Edits to a minibinder against an Aureimonas DUF5666 domain-containing protein

The binder covers a surface of strands and loops on its target, a DUF5666 domain-containing protein from Aureimonas. The strands and a short helical segment supply a hydrophobic patch, accompanied by polar side chains and accessible loop backbone. All structures and binding outcomes here are computed rather than measured.

Target sequence: MRLSRSMSLVVGSLLLATSWAQAQDGQPARVRGTIAAVEGQTLSVTSREGPVVKIQMAPNVGLRGIKTAAASDIKPGDYVGVASAPASGSQPAGALEVLIFPAAMKGANEGSFPWDLQPNSTMTNATVSNAVENVSGRQLTLTYPTGSKTVSLPANIPVVTFADASAADLKPGAPVFVPATKAPDGTLSTAFVVVGNQGVVPPM

Starting design, 76 residues: MLSDEELIELALRLQRRFPPREARIDSRLRVRASDPEKGVAVLGEDDDGNLVFQFWDGSVHSATPEEVEEVLREMR

In silico complex, binder last:
Amino acid sequence: MRLSRSMSLVVGSLLLATSWAQAQDGQPARVRGTIAAVEGQTLSVTSREGPVVKIQMAPNVGLRGIKTAAASDIKPGDYVGVASAPASGSQPAGALEVLIFPAAMKGANEGSFPWDLQPNSTMTNATVSNAVENVSGRQLTLTYPTGSKTVSLPANIPVVTFADASAADLKPGAPVFVPATKAPDGTLSTAFVVVGNQGVVPPM
Amino acid sequence: MLSDEELIELALRLQRRFPPREARIDSRLRVRASDPEKGVAVLGEDDDGNLVFQFWDGSVHSATPEEVEEVLREMR
């Protein structure tokens, strides 16, 4: 295996015991908004919060589009990403959006972890083990290696899947979800861009 | 030397086998291999030799050299 010639497999640093501030570097800095400009590999996005942010795209940035799907398209065996609000009282967690992943992405980043679509939201990437329709609406049971979770699907939440995209789709006015990360020097960079190239604002 | 496809498979196996470990992106890290269809990119090694990889949603994970070696043995 050759990961790096000069980066030895040296172990022995107690590097992370004392500095939580450094642990925040490299945190996800997800940007949701509308493309203001594209200049080479620099993407300028008017964020949903208002400020324009500049993001450096990797030269081989992965481009995906997004398109509408239906809640009825979700079946046992599908791999999905579900953003959800917290459970409240006896109510199960309510889905905020559902992304049905293509089969090639099954297992990618599987699990349940904090999300930033809204305060206290959770992203769960998992296999649908059960889908139940009853008088109370539709519920999904999501299964991942460390657990399972039941989510309810309120009416009118976005259900989407990935679509094809190309560099031509990255143009002013296009809505985007940019899963950027922040480097220690403050630079935002991304290996992926999701563009709303079919009349859908990316809901994740 | 691992091919790009082998690096992507390694990252996906590591993510499935071991608990997620958040990683710091260093400005020296580059996209070494990428697979948009699988939604994952390998960014390289950090200063401690950990393998660093990122998913389509921006999540960044790391794996220790020991974890990498364990999975590499299984891929053979």

Initially, binder Trp56 lies against the hydrophobic patch, which includes target Leu99, Phe101, Phe162, Phe177 and Phe192. Binder Gln15, Asp57, Ser59 and His61 hydrogen-bond to target Asn109. Each trial edits the working design, meaning the best binder so far, and is compared with it.

Trial 1. All told, the E37S variant is predicted to bind the target about as strongly as the working design. Glutamate and serine at this binder loop position both only graze target Arg64, Ala104 and Met105, so there is probably little to gain or lose, although the pose shifts. The edit is not kept.

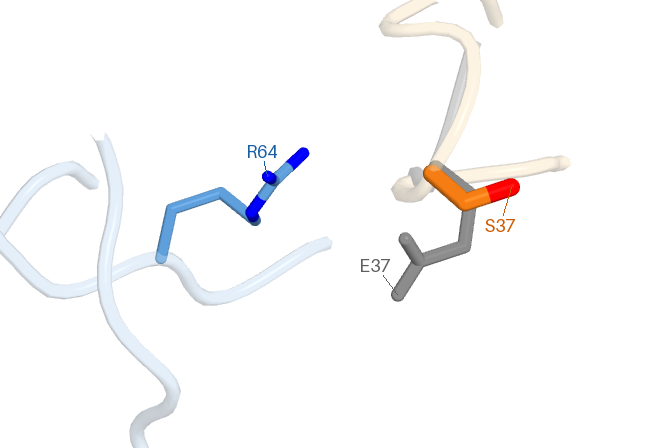
E37S beside target Arg64, with the old side chain gray, the new one orange and the target blue. Only one of the repeated predictions is pictured each time, with dashes for its possible hydrogen bonds; the description keeps to bonds found in a majority of the models.

Trial 2. In the D57W/S59H variant, predicted recognition of the target is far poorer. In the binder, loop residue Asp57 and strand residue Ser59 each hydrogen-bond to target Arg30 and Asn109. Their replacements only pack, tryptophan against target Phe101, Ala108 and Asn109, and histidine against Asn109 and Phe113. The pose changes, and the rings apparently cannot make up for the lost bonds. Both edits are dropped.

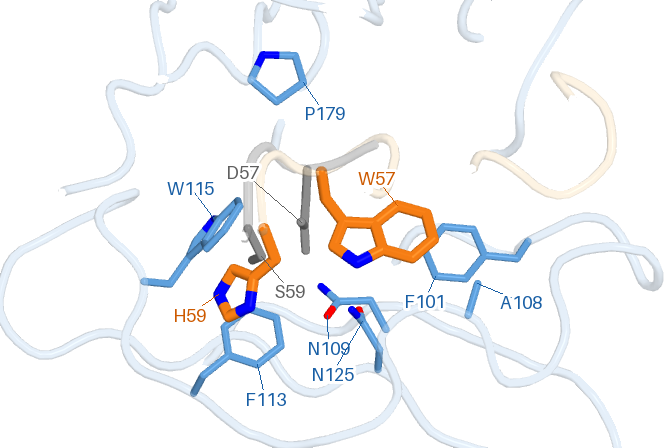
D57W and S59H with target Phe101, Ala108, Asn109 and Phe113.

Trial 3. The computed verdict on M1H with D57I is reduced binding. Binder position 1 has no lasting target contact in either form. Binder Ile57 loses the backbone hydrogen bond to target Arg30 and, in an altered pose, takes over target Leu99, Phe101 and Phe177 from binder Trp56. This suggests that the two neighbors compete for one patch. Neither edit is kept.

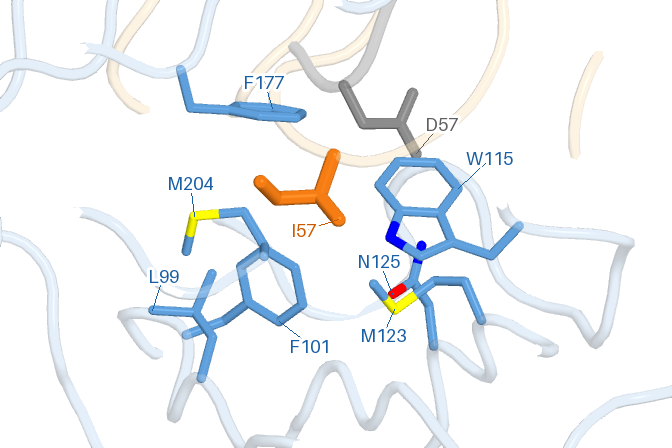
D57I among target Leu99, Phe101, Trp115 and Phe177.

Trial 4. The E37L/D57N variant is predicted to engage the target more strongly than the working design does. Binder Leu37 stays peripheral, while Asn57 retains aspartate's hydrogen bonds to target Arg30 and Asn109 and its packing against Trp115. Binder His61 loses its bond to target Asn109. Each edit removes a negative charge, but the contacts do not explain the gain, and neither can be credited alone. Both are carried forward.

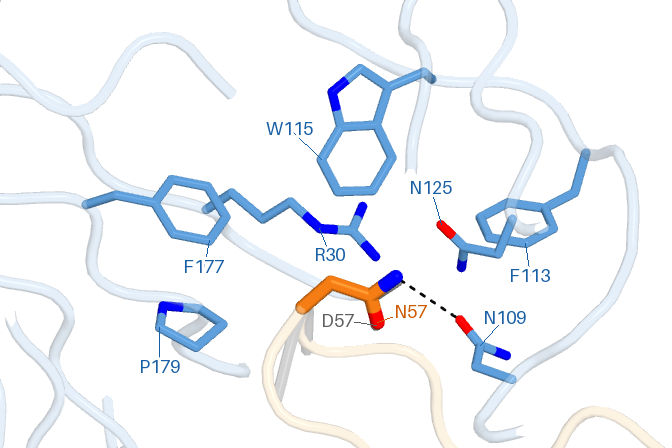
D57N with target Arg30, Asn109 and Trp115.

Trial 5. All told, the S34V/D47E variant is expected to bind more strongly. In the binder's first strand, Ser34 only brushes the target, whereas valine rests against target Asn60 and Phe192. Binder loop position 47 remains out of steady contact, and binder Ile25 gains a backbone hydrogen bond with target Gly26. Nonpolar packing on the phenyl ring is a plausible cause, though the edits are not tested separately. Both join the working design.

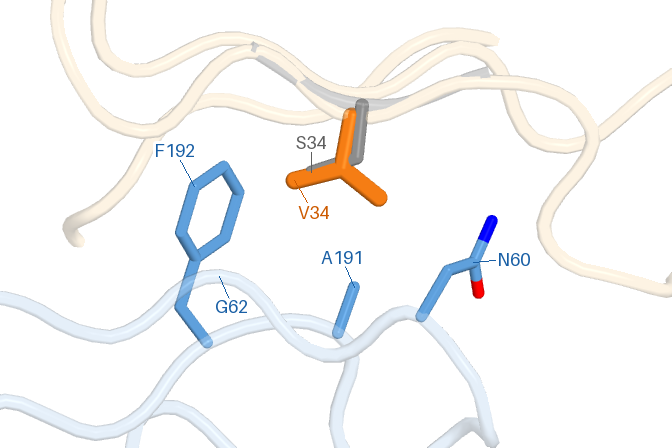
S34V beside target Asn60, Gly62 and Phe192.

Trial 6. In the Q15M/G39P variant, modelled recognition is poorer. Gln15, in the binder's first helix, hydrogen-bonds to the backbone of target Gly107 and Asn109, whereas methionine has no side-chain donor and simply meets target Ala108. Proline in the binder's second strand adds contact with target Met105, Phe162 and Phe192, but the pose moves and binder Trp56 leaves target Met105. Either edit could be responsible, and both are discarded.

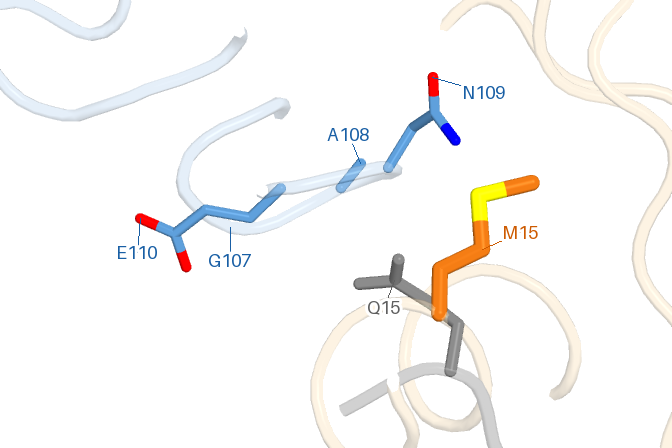
Q15M beside target Gly107, Ala108 and Asn109.

Trial 7. The predicted verdict on F55S with N57M is greatly reduced binding. Phe55, in the binder's third strand, covers target Ala108 and Asn109, while serine reaches only the latter. Binder Met57 adds packing with target Phe113, Met123 and Asn125, but the hydrogen bonds from binder positions 57 and 59 to target Asn109 disappear. The pair probably loosens the hold on this target loop and is not kept.

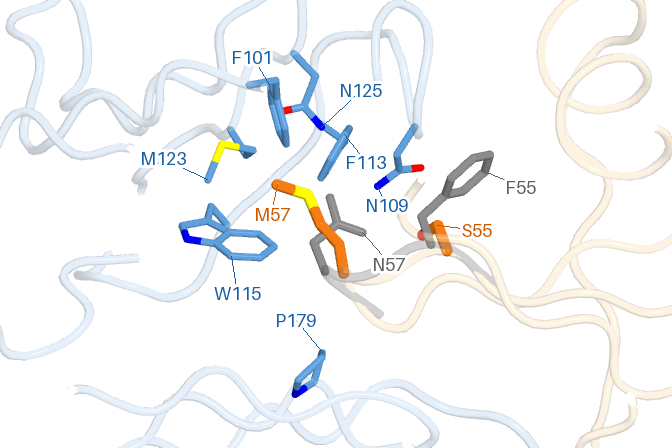
N57M and F55S with target Asn109, Phe113, Trp115 and Met123.

Trial 8. The D26T variant is modelled as engaging the target more strongly than the working design does. Binder loop residue Asp26 places a negative charge near target Asp25. Neutral threonine only skims target Asp25 and Pro184, and binder Arg24 now forms a salt bridge with that aspartate. The gain likely comes from exchanging repulsion for attraction. The edit is carried forward.

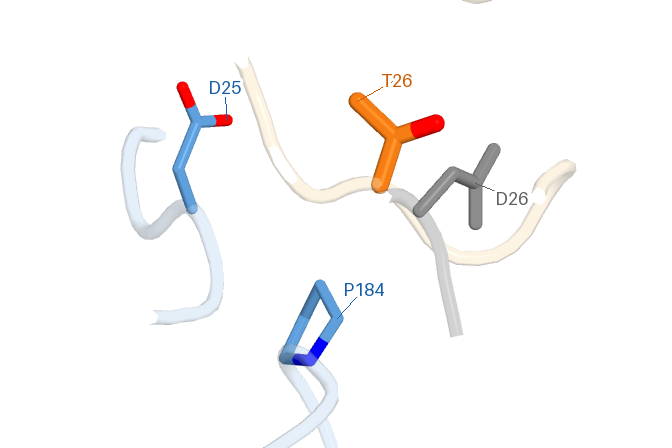
D26T with target Asp25 and Pro184.

Trial 9. All told, the V31G/K38Y variant is predicted to bind far more weakly. Binder loop residue Val31 sits against target Ala58 and Ala191, and glycine has no side chain to do so. In another binder loop, tyrosine settles on target Ala104, which Lys38 only grazes, and the pose shifts. Lost valine packing may outweigh the new contact. Neither edit is retained.

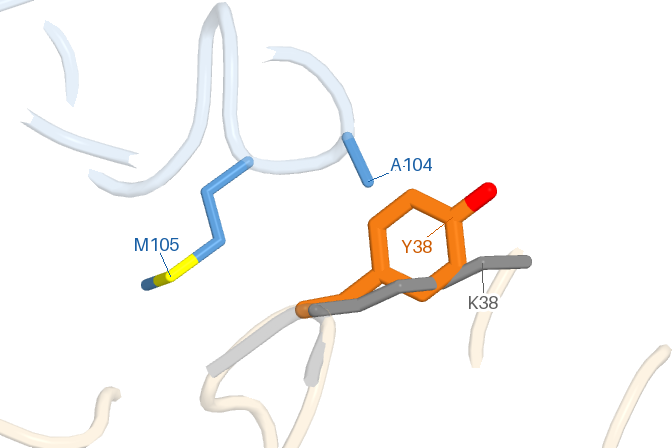
K38Y beside target Ala104 and Met105.

Trial 10. In the F55T/G58Y variant, computed recognition is much poorer. Binder Thr55 gains a hydrogen bond to target Asn109 but loses phenylalanine's contact with Ala108. Gly58, in the binder's fourth strand, lies lightly against target Pro28, Arg30 and Pro179, whereas tyrosine packs around target Phe113, Trp115 and Met123. The binder repositions, and its bonds to the backbone of target Gly26 and Gly107 break, suggesting that the redistributed bulk fits poorly. Both edits are dropped.

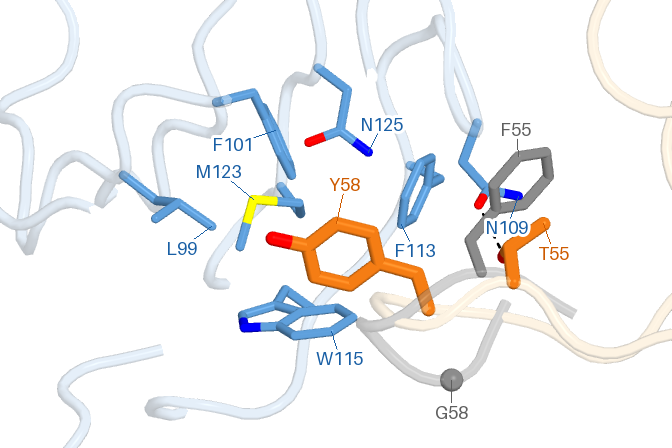
G58Y and F55T with target Asn109, Phe113, Trp115 and Met123.

Trial 11. The modelled verdict on R24N with A41L is sharply reduced binding. Neutral asparagine in the binder loop cannot keep arginine's salt bridge to target Asp25. Leucine in the binder's second strand touches target Phe192 just as alanine does, while binder Ile25 and Val31 lose some packing. Both lost charge pairing and crowding may contribute. The working design stands.

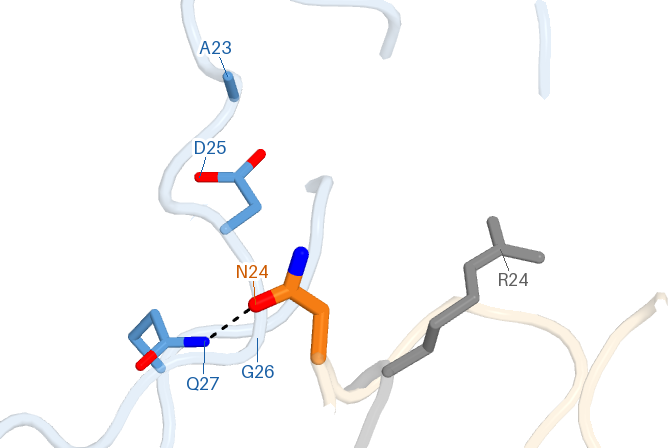
R24N near target Asp25, Gly26 and Gln27.

Trial 12. The I25V/K38T variant is expected to engage the target less strongly than the working design does. Binder loop residue Ile25 spans target Gly26, Gln27, Pro28 and Thr181. The shorter valine keeps only the last and loses the backbone bond to target Gly26, and the neighboring salt bridge also goes. Binder position 38 remains marginal, so the valine is the likelier cause. Neither edit is kept.

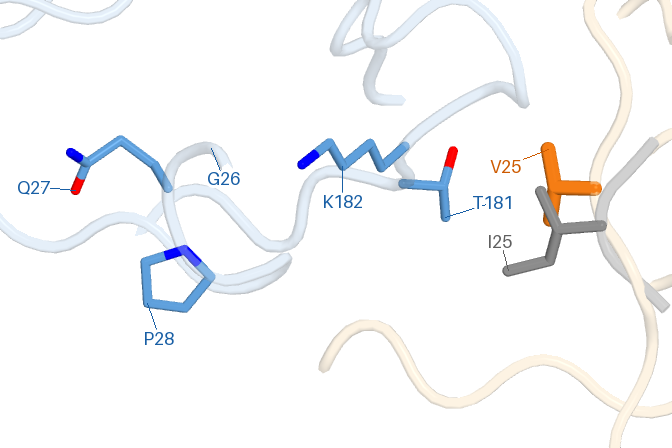
I25V with target Gly26, Gln27, Pro28 and Thr181.

Trial 13. All told, the V34I/L37W variant is computed to bind more weakly. Binder Ile34 keeps valine's partners and adds target Ala191. Binder Trp37 leans on target Arg64, which leucine scarcely reaches, while binder Pro36 loses its packing there. The larger side chains may displace existing contacts as they make new ones. Both edits are set aside.

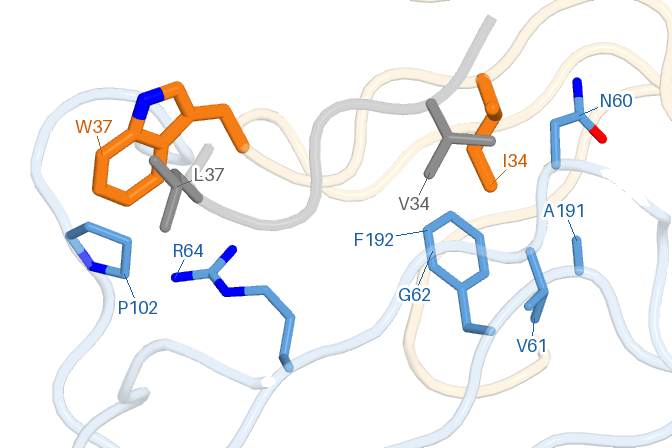
V34I and L37W with target Asn60, Arg64, Ala191 and Phe192.

Trial 14. In the Q15L/K38I variant, predicted recognition is poorer. Binder Leu15 still touches target Ala108 but cannot make glutamine's bonds to the Gly107 and Asn109 backbone. Binder Ile38 merely brushes target Met105. As in trial 6, binder Arg16 gains bonds to the target backbone while Ser59 loses its bond to target Asn109. The parallel suggests that the glutamine amide matters, although neither trial isolates it. The edits are not retained.

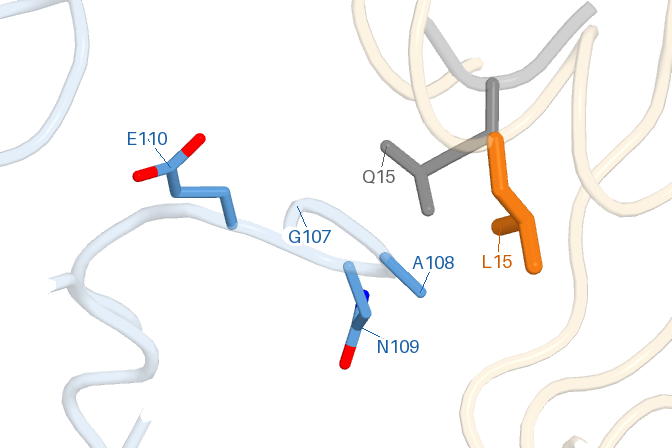
Q15L beside target Gly107, Ala108 and Asn109.

Trial 15. The computed verdict on N57Q with G58Q is reduced binding. Binder Gln57 still bonds to target Asn109 and adds Asn125, but loses the backbone bond to Arg30. Binder Gln58, unlike glycine, hydrogen-bonds to target Arg30 and the Ala180 backbone. Meanwhile, binder Arg24 loses its salt bridge and Ile25 some packing, so fitting the longer side chains may carry a cost elsewhere. Both edits are dropped.

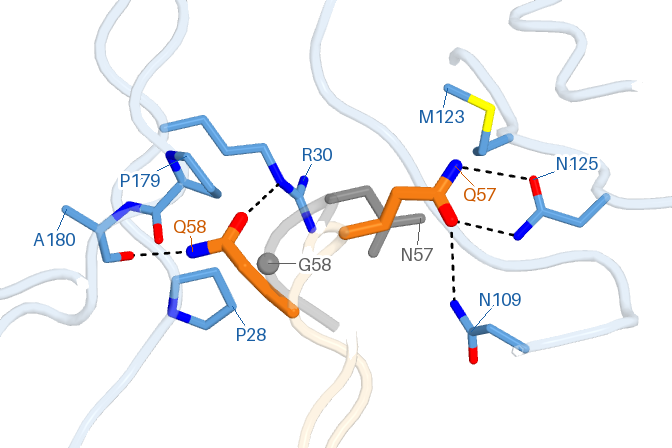
N57Q and G58Q with target Arg30, Asn109, Asn125 and Ala180.

Trial 16. The G39L variant is predicted to engage the target far less strongly than the working design does. Binder Gly39 hardly meets the target, whereas leucine presses against target Arg64, Met105, Phe162 and Phe192. Binder Ile25 loses target Gln27 and Pro28, and binder Pro36 loses target Gly62. The leucine probably acts as a wedge despite its hydrophobic neighbors. The edit is not kept.

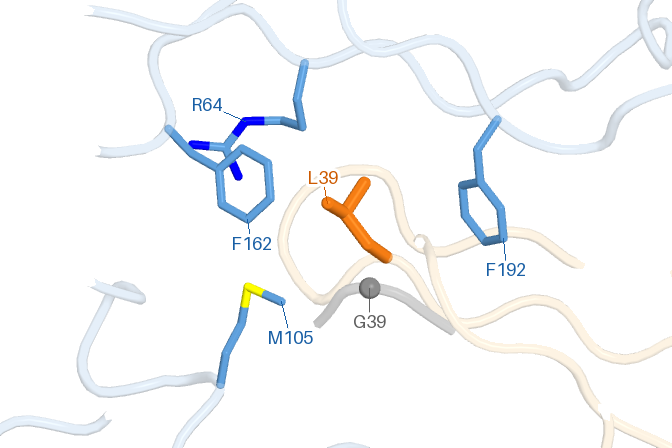
G39L among target Arg64, Met105, Phe162 and Phe192.

The best design overall is that of trial 8, carrying D26T, S34V, E37L, D47E and D57N. It is predicted to bind far better than the starting design, and its interface is modelled with confidence.

Final design: MLSDEELIELALRLQRRFPPREARITSRLRVRAVDPLKGVAVLGEDEDGNLVFQFWNGSVHSATPEEVEEVLREMR

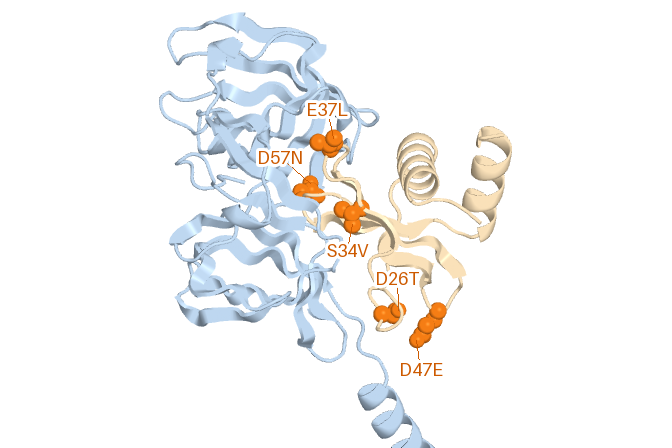
The whole final complex, with the target pale blue, the binder pale orange and the side chains that differ from the start as orange spheres.

The predictions favor a binder that covers the hydrophobic patch while hydrogen-bonding to the target loop around Asn109. Binder Trp56 occupies the patch, although no trial tests its replacement. The loop is held by the binder's Gln15 amide, Phe55 ring and polar Asn57, Ser59 and His61, whose bond is present again in the final model. Binder position 57 appears to suit a short polar side chain, since variants with tryptophan, isoleucine, methionine or glutamine all fare worse, each alongside a second edit.

Near target Asp25, the predictions favor a positive Arg24, a well-packed Ile25 and a neutral residue at position 26 of the binder. Modest nonpolar side chains at binder positions 31, 34 and 41 suit the surface around target Ala191 and Phe192, and binder Pro36 sits against target Gly62 and Arg64. The models disfavor a negative charge beside target Asp25, trading the loop's hydrogen bonds for nonpolar contact, and adding bulk at binder Gly39 or, less certainly, Gly58.